# A minibinder for UPF0291 protein E7563_06985

The binder covered a largely hydrophobic stretch of helix on UPF0291 protein E7563_06985, from Eubacteriales, along with the short strand and loop that follow it. The first two helices of the 90-residue minibinder lay against this surface, where aromatic and aliphatic side chains are bordered by lysine and arginine.

Target sequence: MDSTLRRINELAKKKRETGLTPEEQAEQKELYKVYLGGIRTQFESTLDNVSVKDENGKVVPFKEAYPKKQG

Starting binder: SDAELLKILKQAVKQYDIVTEINRDFPDLKKETEEARKAVTEIAESVARALADQGFYDLAKYVYALRSEDFYDSRELIELIEEEIEEEEQ

Modelled complex:
């Protein structure tokens, strides 16, 4: 993810300053697809490691205390 | 911990802005950006609910405004989150 974001930022800067070649435009679009497709998984993985305190001060996993209401 | 929740929220707000920019610049990726924005919004709201329960009511209120028609400046929200992180890490 970090290398994807770095390359995205490089291409965005180049686009603003000089423009992109057709090959660079295609690369940018593919990088954005990778980035967008990974967002949910990245956050879900991060939240897997988070704990919170309940009203009694007891430490419980975030996903147990705040489960998703997903159909 | 509260600090972890705050850092995740900050990341979610930043990603929301990036997705919005991609949607503007690449309309043929609308399906991907809509799904990504939904994911970020759902995550930000669940983290905000946890933060509200920990006493961060003002911060959680700003997050809920991201979803509504009363959209806040994300820079102001990020600054507030950073202030709270600094306090939690002292």

All structures and changes in binding described here came from computation, not experiment. Each step made substitutions in the parent, the best binder up to that point, and was compared with it.

## The connecting loop and the central helices

Step 1 made F26A/D28E in the loop between the binder's first two helices. F26 had rested against target Q28, K29 and Y32, and D28 had formed a salt bridge with target K29. Predicted affinity was higher, and this design became the parent. A26 touched only Y32, while E28 stayed against K29. Binder D25 gained a salt bridge to target K15 and a hydrogen bond to Y32, and binder I18 reached target L5. Removing the ring may have let this end settle closer, though neither substitution was tested alone.

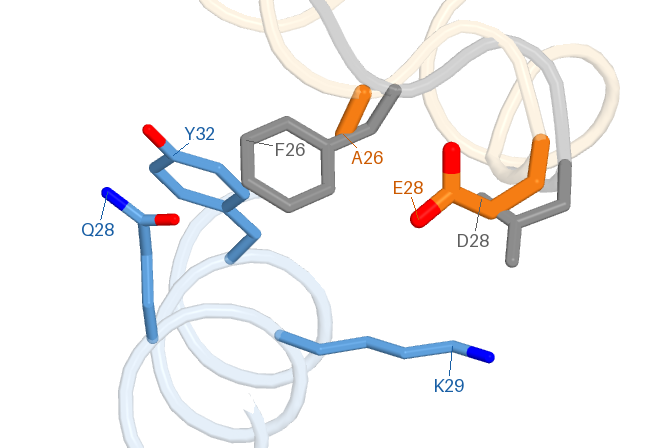
F26A/D28E beside target Q28, K29 and Y32, with old side chains in gray, new ones in orange and target residues in blue. Each close-up shows one of several predicted models, with close polar atoms joined by dashes; some don't hold up in repeat predictions, and the text doesn't count them.

In step 2, K10Y/V40I changed a lysine with no lasting target contact and a valine that touched target I39. Predicted affinity was about the same, so the parent stayed. Y10 found no steady partner either, and I40 still met I39, suggesting that there was room for an extra methyl group but little reward for it.

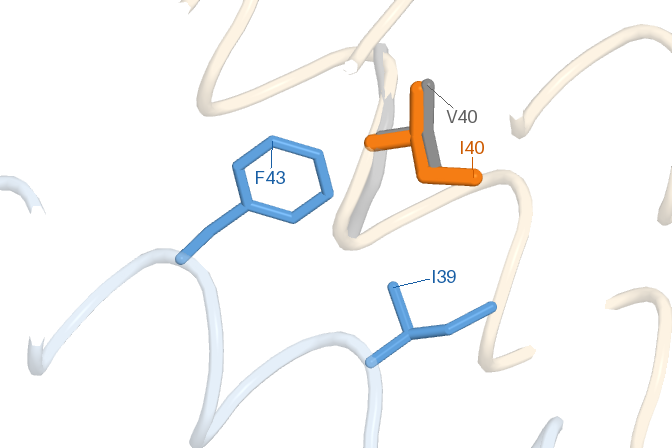
V40I with target I39 and F43.

## Around target F43, F62 and Y66

Step 3 introduced A50I/D53W. Binder A50 had sat against target F62 and Y66, and D53 had touched Y66 and hydrogen-bonded to it. The pair came out behind in the prediction and was dropped. I50 met target V52 and F62 but not Y66, and W53 only grazed target E55. Both positions had lost their hold on the tyrosine, a plausible cost of adding bulk here.

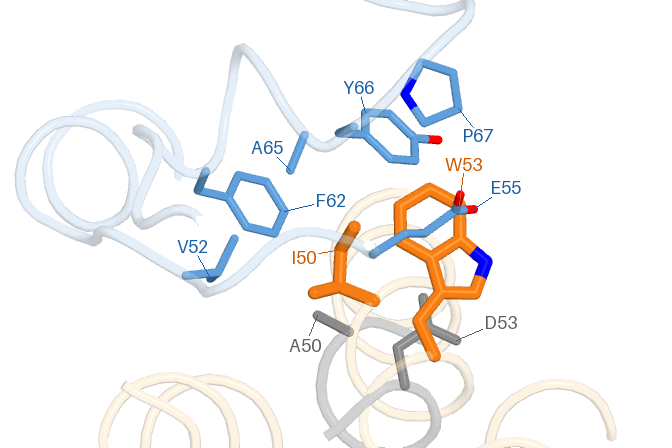
A50I/D53W among target V52, E55, F62 and Y66.

Binder Q11 lay against target F43, and S46 against target F62, when step 4 tried Q11W/S46D. The predicted effect was negative. W11 spread across target Q42, F43 and T46, but D46 hardly reached F62 or Y66, and binder Q15 and D25 lost packing against target Y35 and Y32, respectively. The large ring may have shifted the first helix, or the carboxylate may have suited its aromatic neighbors poorly.

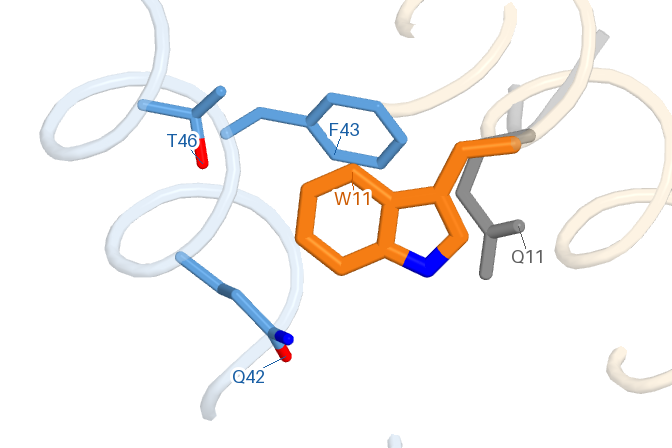
Q11W against target Q42, F43 and T46.

Step 5 was I8V/T33W, at a binder isoleucine touching target F43, T46 and L47 and a threonine touching target L36. It came out level with the parent in the prediction and was not kept. V8 retained F43 and L47 but lost T46, and W33 merely brushed L36. A somewhat smaller hydrophobe seemed sufficient at position 8, and the tryptophan apparently found little to cover.

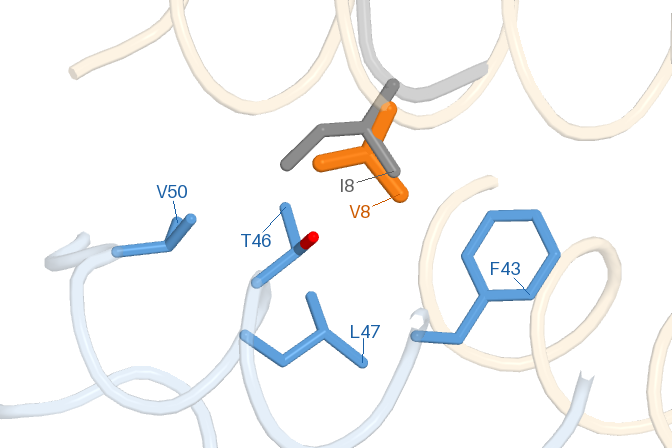
I8V near target F43, T46, L47 and V50.

L5F/E42R followed in step 6. Binder L5 had nestled among target V50, V52 and F62, and E42 had formed a salt bridge with target R40. This design was expected to be a much weaker binder. F5 kept the same neighbors, but R42 put a positive charge beside R40. Binder S1 and Q54 lost their hydrogen bonds to the target strand's backbone, and binder V47 left F62. Charge repulsion and crowding by the ring could both have contributed.

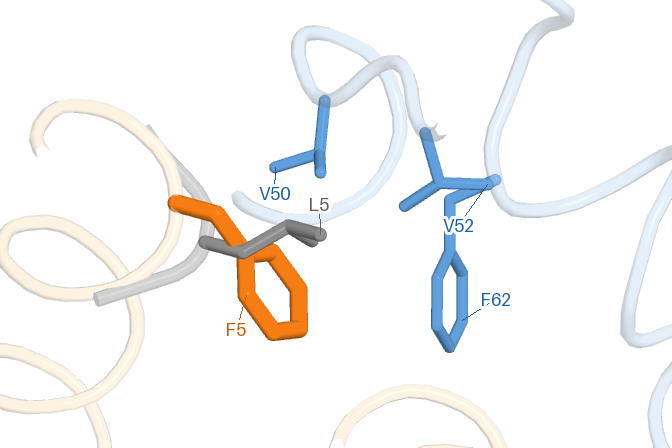
L5F among target V50, V52 and F62.

## Along target L36 and R40

Step 7 made E32L/I43E, where binder E32 had touched target L36 and I43 had leaned on target F43. The pair was predicted to diminish binding. L32 met target K33 and L36, and E43 remained against F43. Binder Q11 lost F43, while Q15 traded its hydrogen bond to target Y35 for one to Q42. The likelier culprit was E43, since a carboxylate is costly to bury against a phenyl ring.

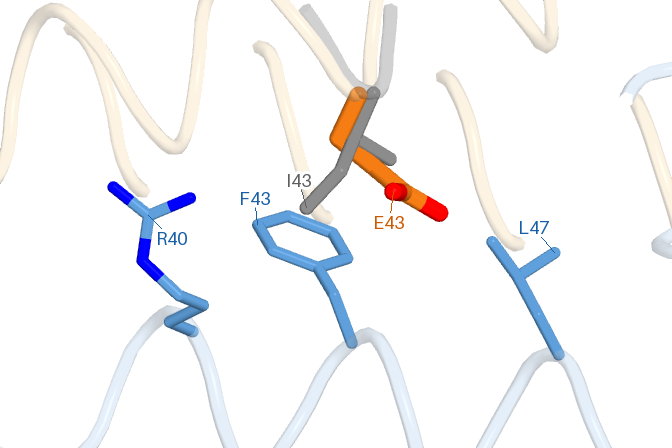
I43E with target R40, F43 and L47.

In step 8, I22V/E32R altered the binder isoleucine spanning target Y32, Y35 and L36, and again the glutamate beside L36. Predicted affinity was essentially unchanged, and the parent stood. V22 gave up Y35, and R32 lay along target K33 and L36 despite sharing the lysine's charge. Binder D25 added contacts with target K15 and Q28, which may have offset those drawbacks.

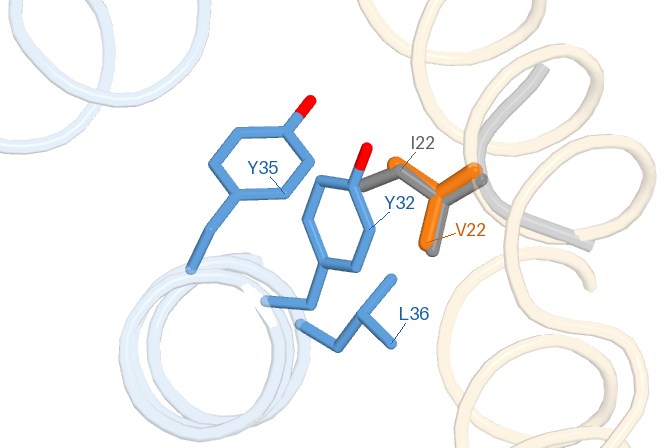
I22V against target Y32, Y35 and L36.

Step 9 tested V19M/A39L. Binder V19 had contacted target L36, and A39 had sat against target R40. Predicted affinity was lower. L39 touched target I39 and R40, but M19 only skimmed Y35 and I39, and binder E32, T33 and A36 all came away from L36. The longer side chains probably propped the second helix off the target.

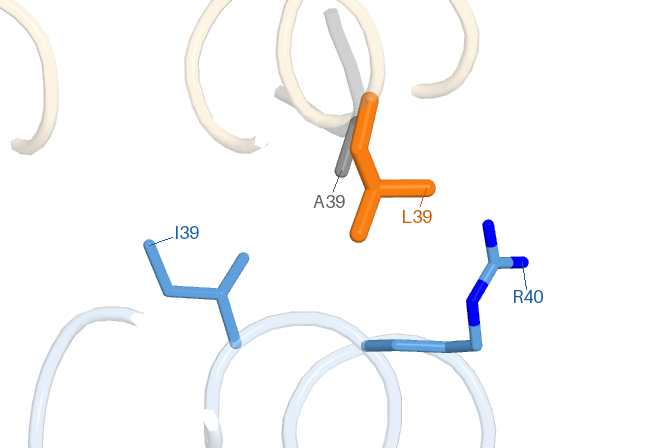
A39L beside target I39 and R40.

## The target strand and the binder's second helix

Step 10 brought S1D/A50P. The backbone of binder S1 had hydrogen-bonded to that of target S51, and A50 had faced target F62 and Y66. The result was expected to be a weaker binder. P50 kept both aromatic contacts, but D1 scarcely touched S51, and binder Q54 lost its hydrogen bond to the backbone of target K53. Proline cannot donate a helical hydrogen bond, so distortion may have helped loosen the grip on the strand.

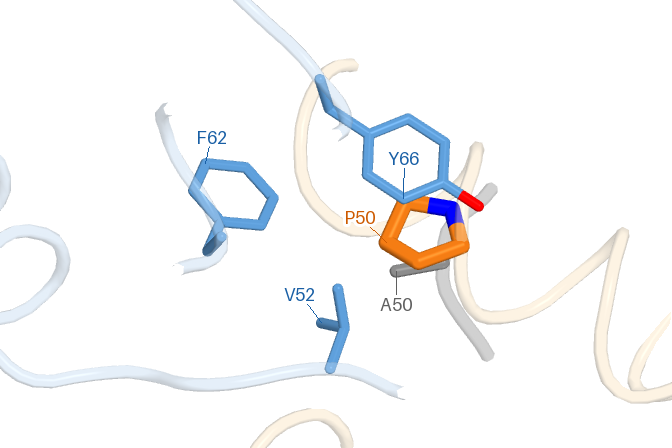
A50P with target V52, F62 and Y66.

A39P/S46D, in step 11, replaced the binder residues lying against target R40 and F62, respectively. It came out behind in the prediction. P39 still touched R40, while D46 made only glancing contact with target F62 and K68. A mid-helix proline could have been responsible, though aspartate also favors helices poorly and had now appeared at position 46 in two unfavorable pairs.

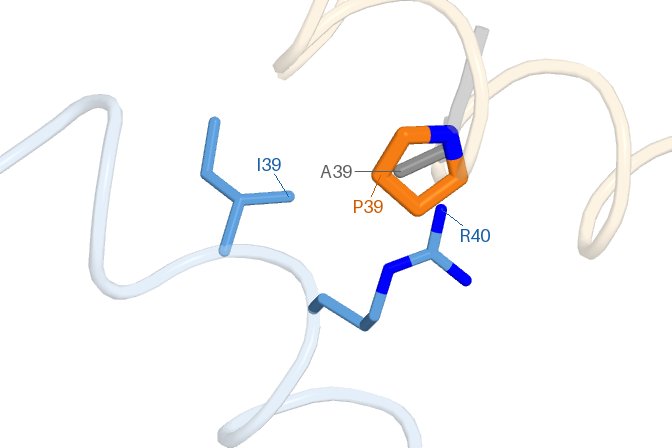
A39P next to target I39 and R40.

## Around target Y32 and Y35

Step 12 made A26N/E42G, changing the binder alanine beside target Y32 and the glutamate paired with target R40. The predicted effect was negative. N26 kept Y32 and hydrogen-bonded to target K29, but binder D25 lost its links to K15 and Y32, and G42 had no stable partner. As with phenylalanine, a residue larger than alanine at 26 coincided with a disengaged D25. Losing the R40 salt bridge offered another likely cost.

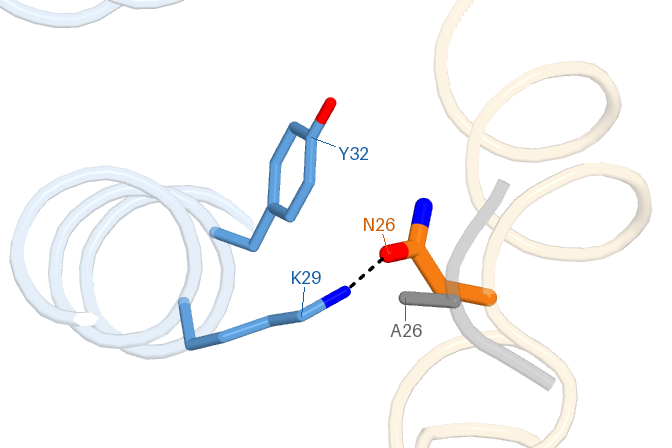
A26N near target K29 and Y32.

Step 13 introduced Q15S/I18R. Binder Q15 had touched target Y35 and F43 and hydrogen-bonded to Y35, while I18 had contacted target L5 and Y35. The pair was predicted to boost binding and became the new parent. S15 preserved the hydrogen bond and the F43 contact. R18 kept both of the isoleucine's partners and added a hydrogen bond to target N9. Arginine's long stem and polar tip seemed to suit this mixed surface, perhaps with serine making room, but their contributions were not separated.

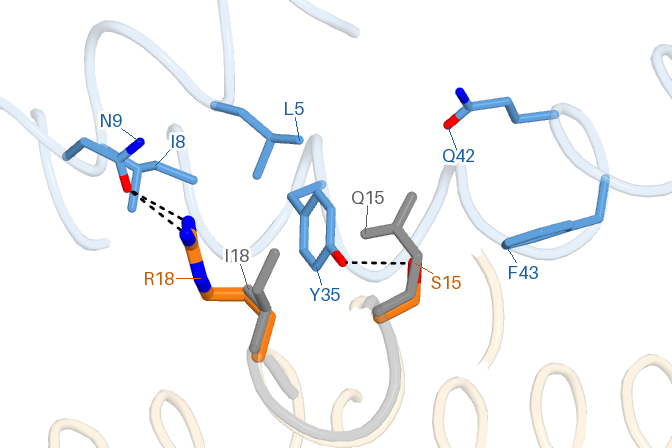
Q15S/I18R among target L5, N9, Y35 and F43.

## The rim near target V50 and Y66

In step 14, E4Q/T33A changed a binder glutamate just within reach of target N49 and V50 and the threonine on target L36. The predicted effect was neutral, and the parent was retained. Q4 settled against V50 while A33 nearly lost L36. With tryptophan also tolerated there, position 33 appeared to contribute little.

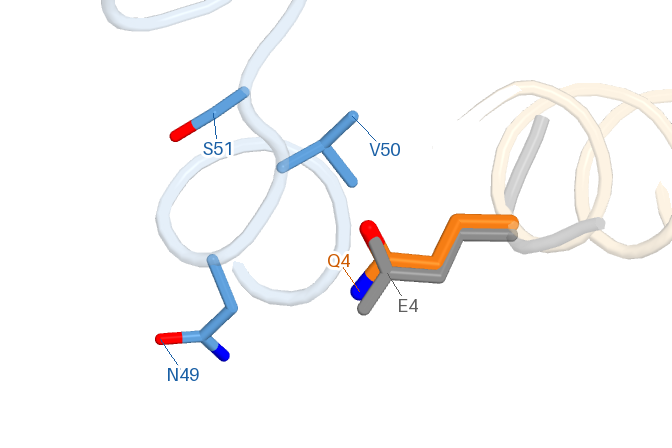
E4Q beside target N49, V50 and S51.

Step 15 tried A12L/R49K, at binder residues touching target F43 and Y66, respectively. Predicted affinity stayed about where it was, and neither substitution was kept. L12 and K49 held the same partners. Binder I43 gained target R40 and V47 gained target L47, but binder I8 lost F43, so the leucine seemed to redistribute packing without improving it.

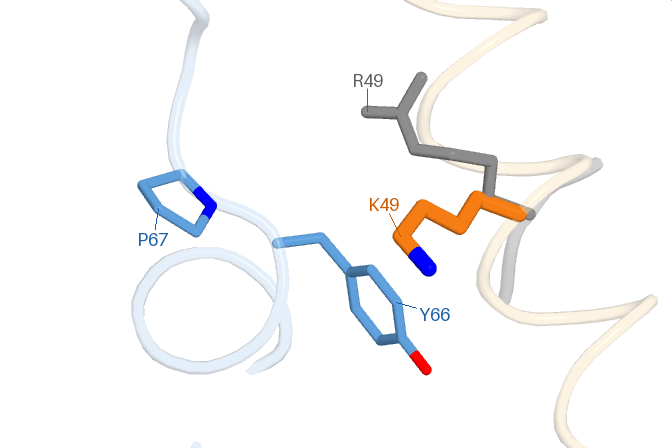
R49K with target Y66 and P67.

Step 16 combined E4Q/R49K, revisiting the binder's faint contact with target N49 and V50 and its arginine on target Y66. The design came out even with the parent in the prediction and was set aside. Q4 touched V50 and hydrogen-bonded to the backbone of N49, and K49 stayed on Y66. An exposed hydrogen bond may gain little over the bonds to water that it replaces.

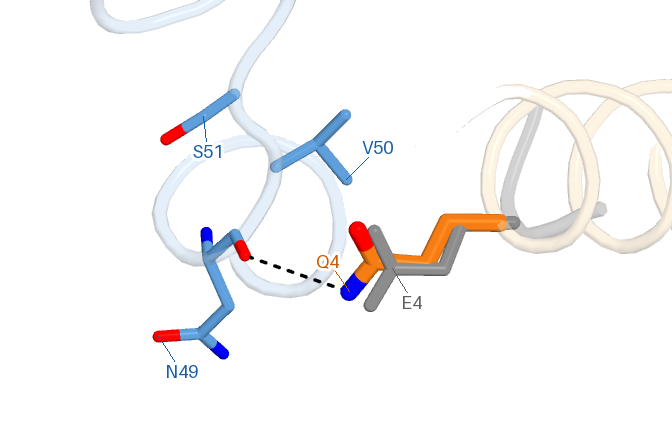
E4Q with target N49, V50 and S51.

R49K/E84R made up step 17. Binder R49 had lain on target Y66, whereas E84, in the fourth helix, had no persistent target contact. Predicted binding was again much the same, leaving the parent in place. K49 kept Y66, and R84 also found no partner. Lysine and arginine looked interchangeable at 49, presumably because either can lay its stem against the ring.

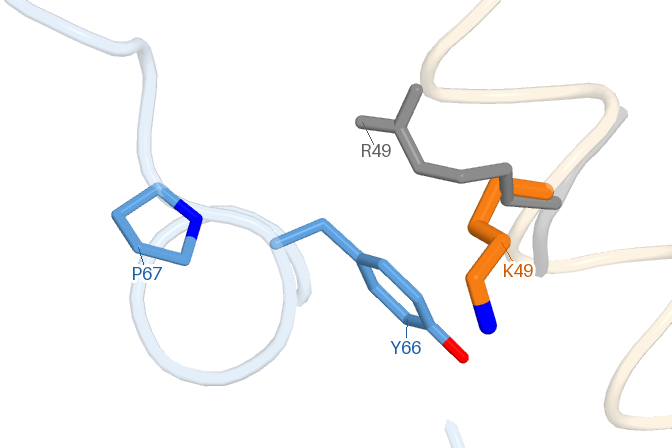
R49K beside target Y66 and P67.

## The second helix from target L36 to F62

Step 18 made T33A/S46R. Binder T33 had touched target L36, and S46 in this parent only brushed target F62 and Y66. Predicted affinity did not appreciably change, so the pair was not adopted. A33 largely withdrew from L36. R46 formed a salt bridge with target E44, hydrogen-bonded to the Y66 backbone and lay against F62, P67 and K68, while binder L5 lost target V50. The contacts alone did not explain why so much new interaction brought no gain.

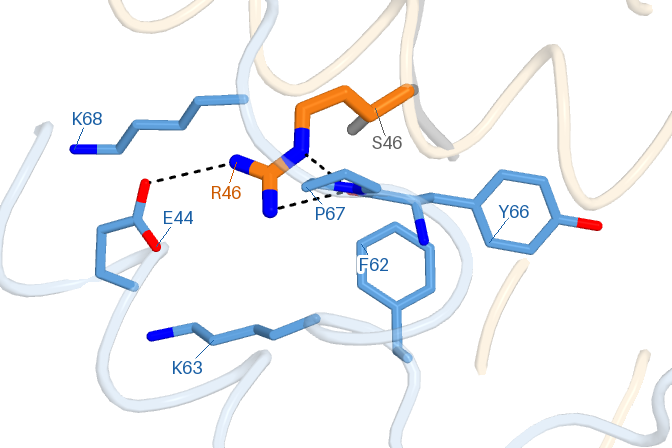
S46R among target E44, F62, Y66, P67 and K68.

In step 19, A39W/V40M replaced neighboring binder residues that touched target R40 and I39, respectively. The predicted effect was strongly negative. W39 remained against R40, and M40 reached target I39 and F43, but the salt bridge from binder E42 to R40 disappeared. The indole may have displaced that arginine. Every replacement of A39 had fared poorly, although each came with a second substitution.

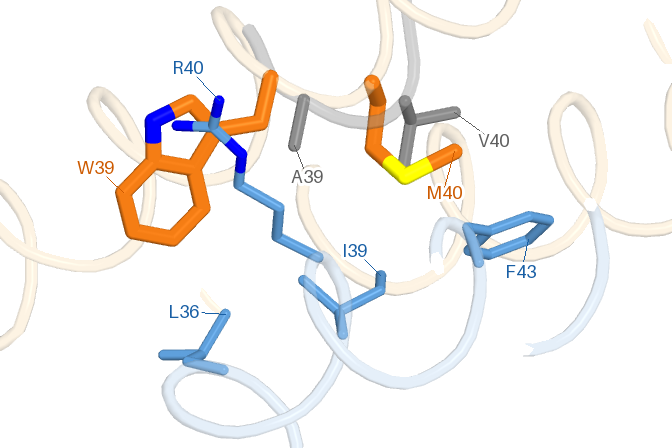
A39W/V40M with target L36, I39, R40 and F43.

## What the target wants from a binder

The best design came from step 13 and carried Q15S/I18R/F26A/D28E. It was expected to be a stronger binder than the starting design, and its interface was modelled with confidence.

Final binder: SDAELLKILKQAVKSYDRVTEINRDAPELKKETEEARKAVTEIAESVARALADQGFYDLAKYVYALRSEDFYDSRELIELIEEEIEEEEQ

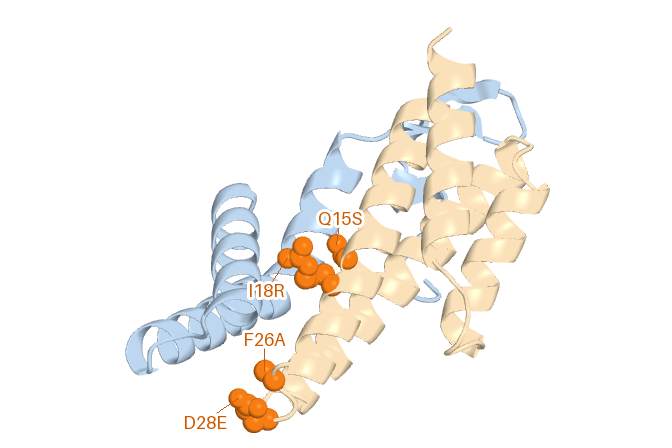
The whole final complex, with the target in pale blue, the binder in pale orange and side chains that differ from the start as orange spheres.

The predictions favored modestly sized hydrophobes along the middle of the interface. Binder I8, A12 and I43 surrounded target F43, V19 and I22 covered target L36, and V40 met target I39. Binder L5, V47 and A50 enclosed target F62. Small adjustments at 8, 22 and 40, and leucine at 12, were tolerated without predicted benefit.

Around that core, the predictions favored matched polar partners: binder S15 with target Y35, R18 with target N9, and D53 with target Y66. The binder's acidic residues answered the target's basic ones, with D25 at K15, E28 at K29, and E35 and E42 at R40. Binder S1 and Q54 held the backbone of the target strand, and alanine at 26 appeared to leave room for D25 to engage.

Judging from paired substitutions, the predictions argued against bulk or proline at binder positions 39 and 50, a carboxylate at 43 or 46, and loss or reversal of the charge at 42. Large aromatics at 5, 11 and 53 also appeared only in designs with lower predicted affinity. Positions 4, 10, 33, 49 and 84 accepted the changes tried, while the favored designs kept the core close-fitting and its polar border paired.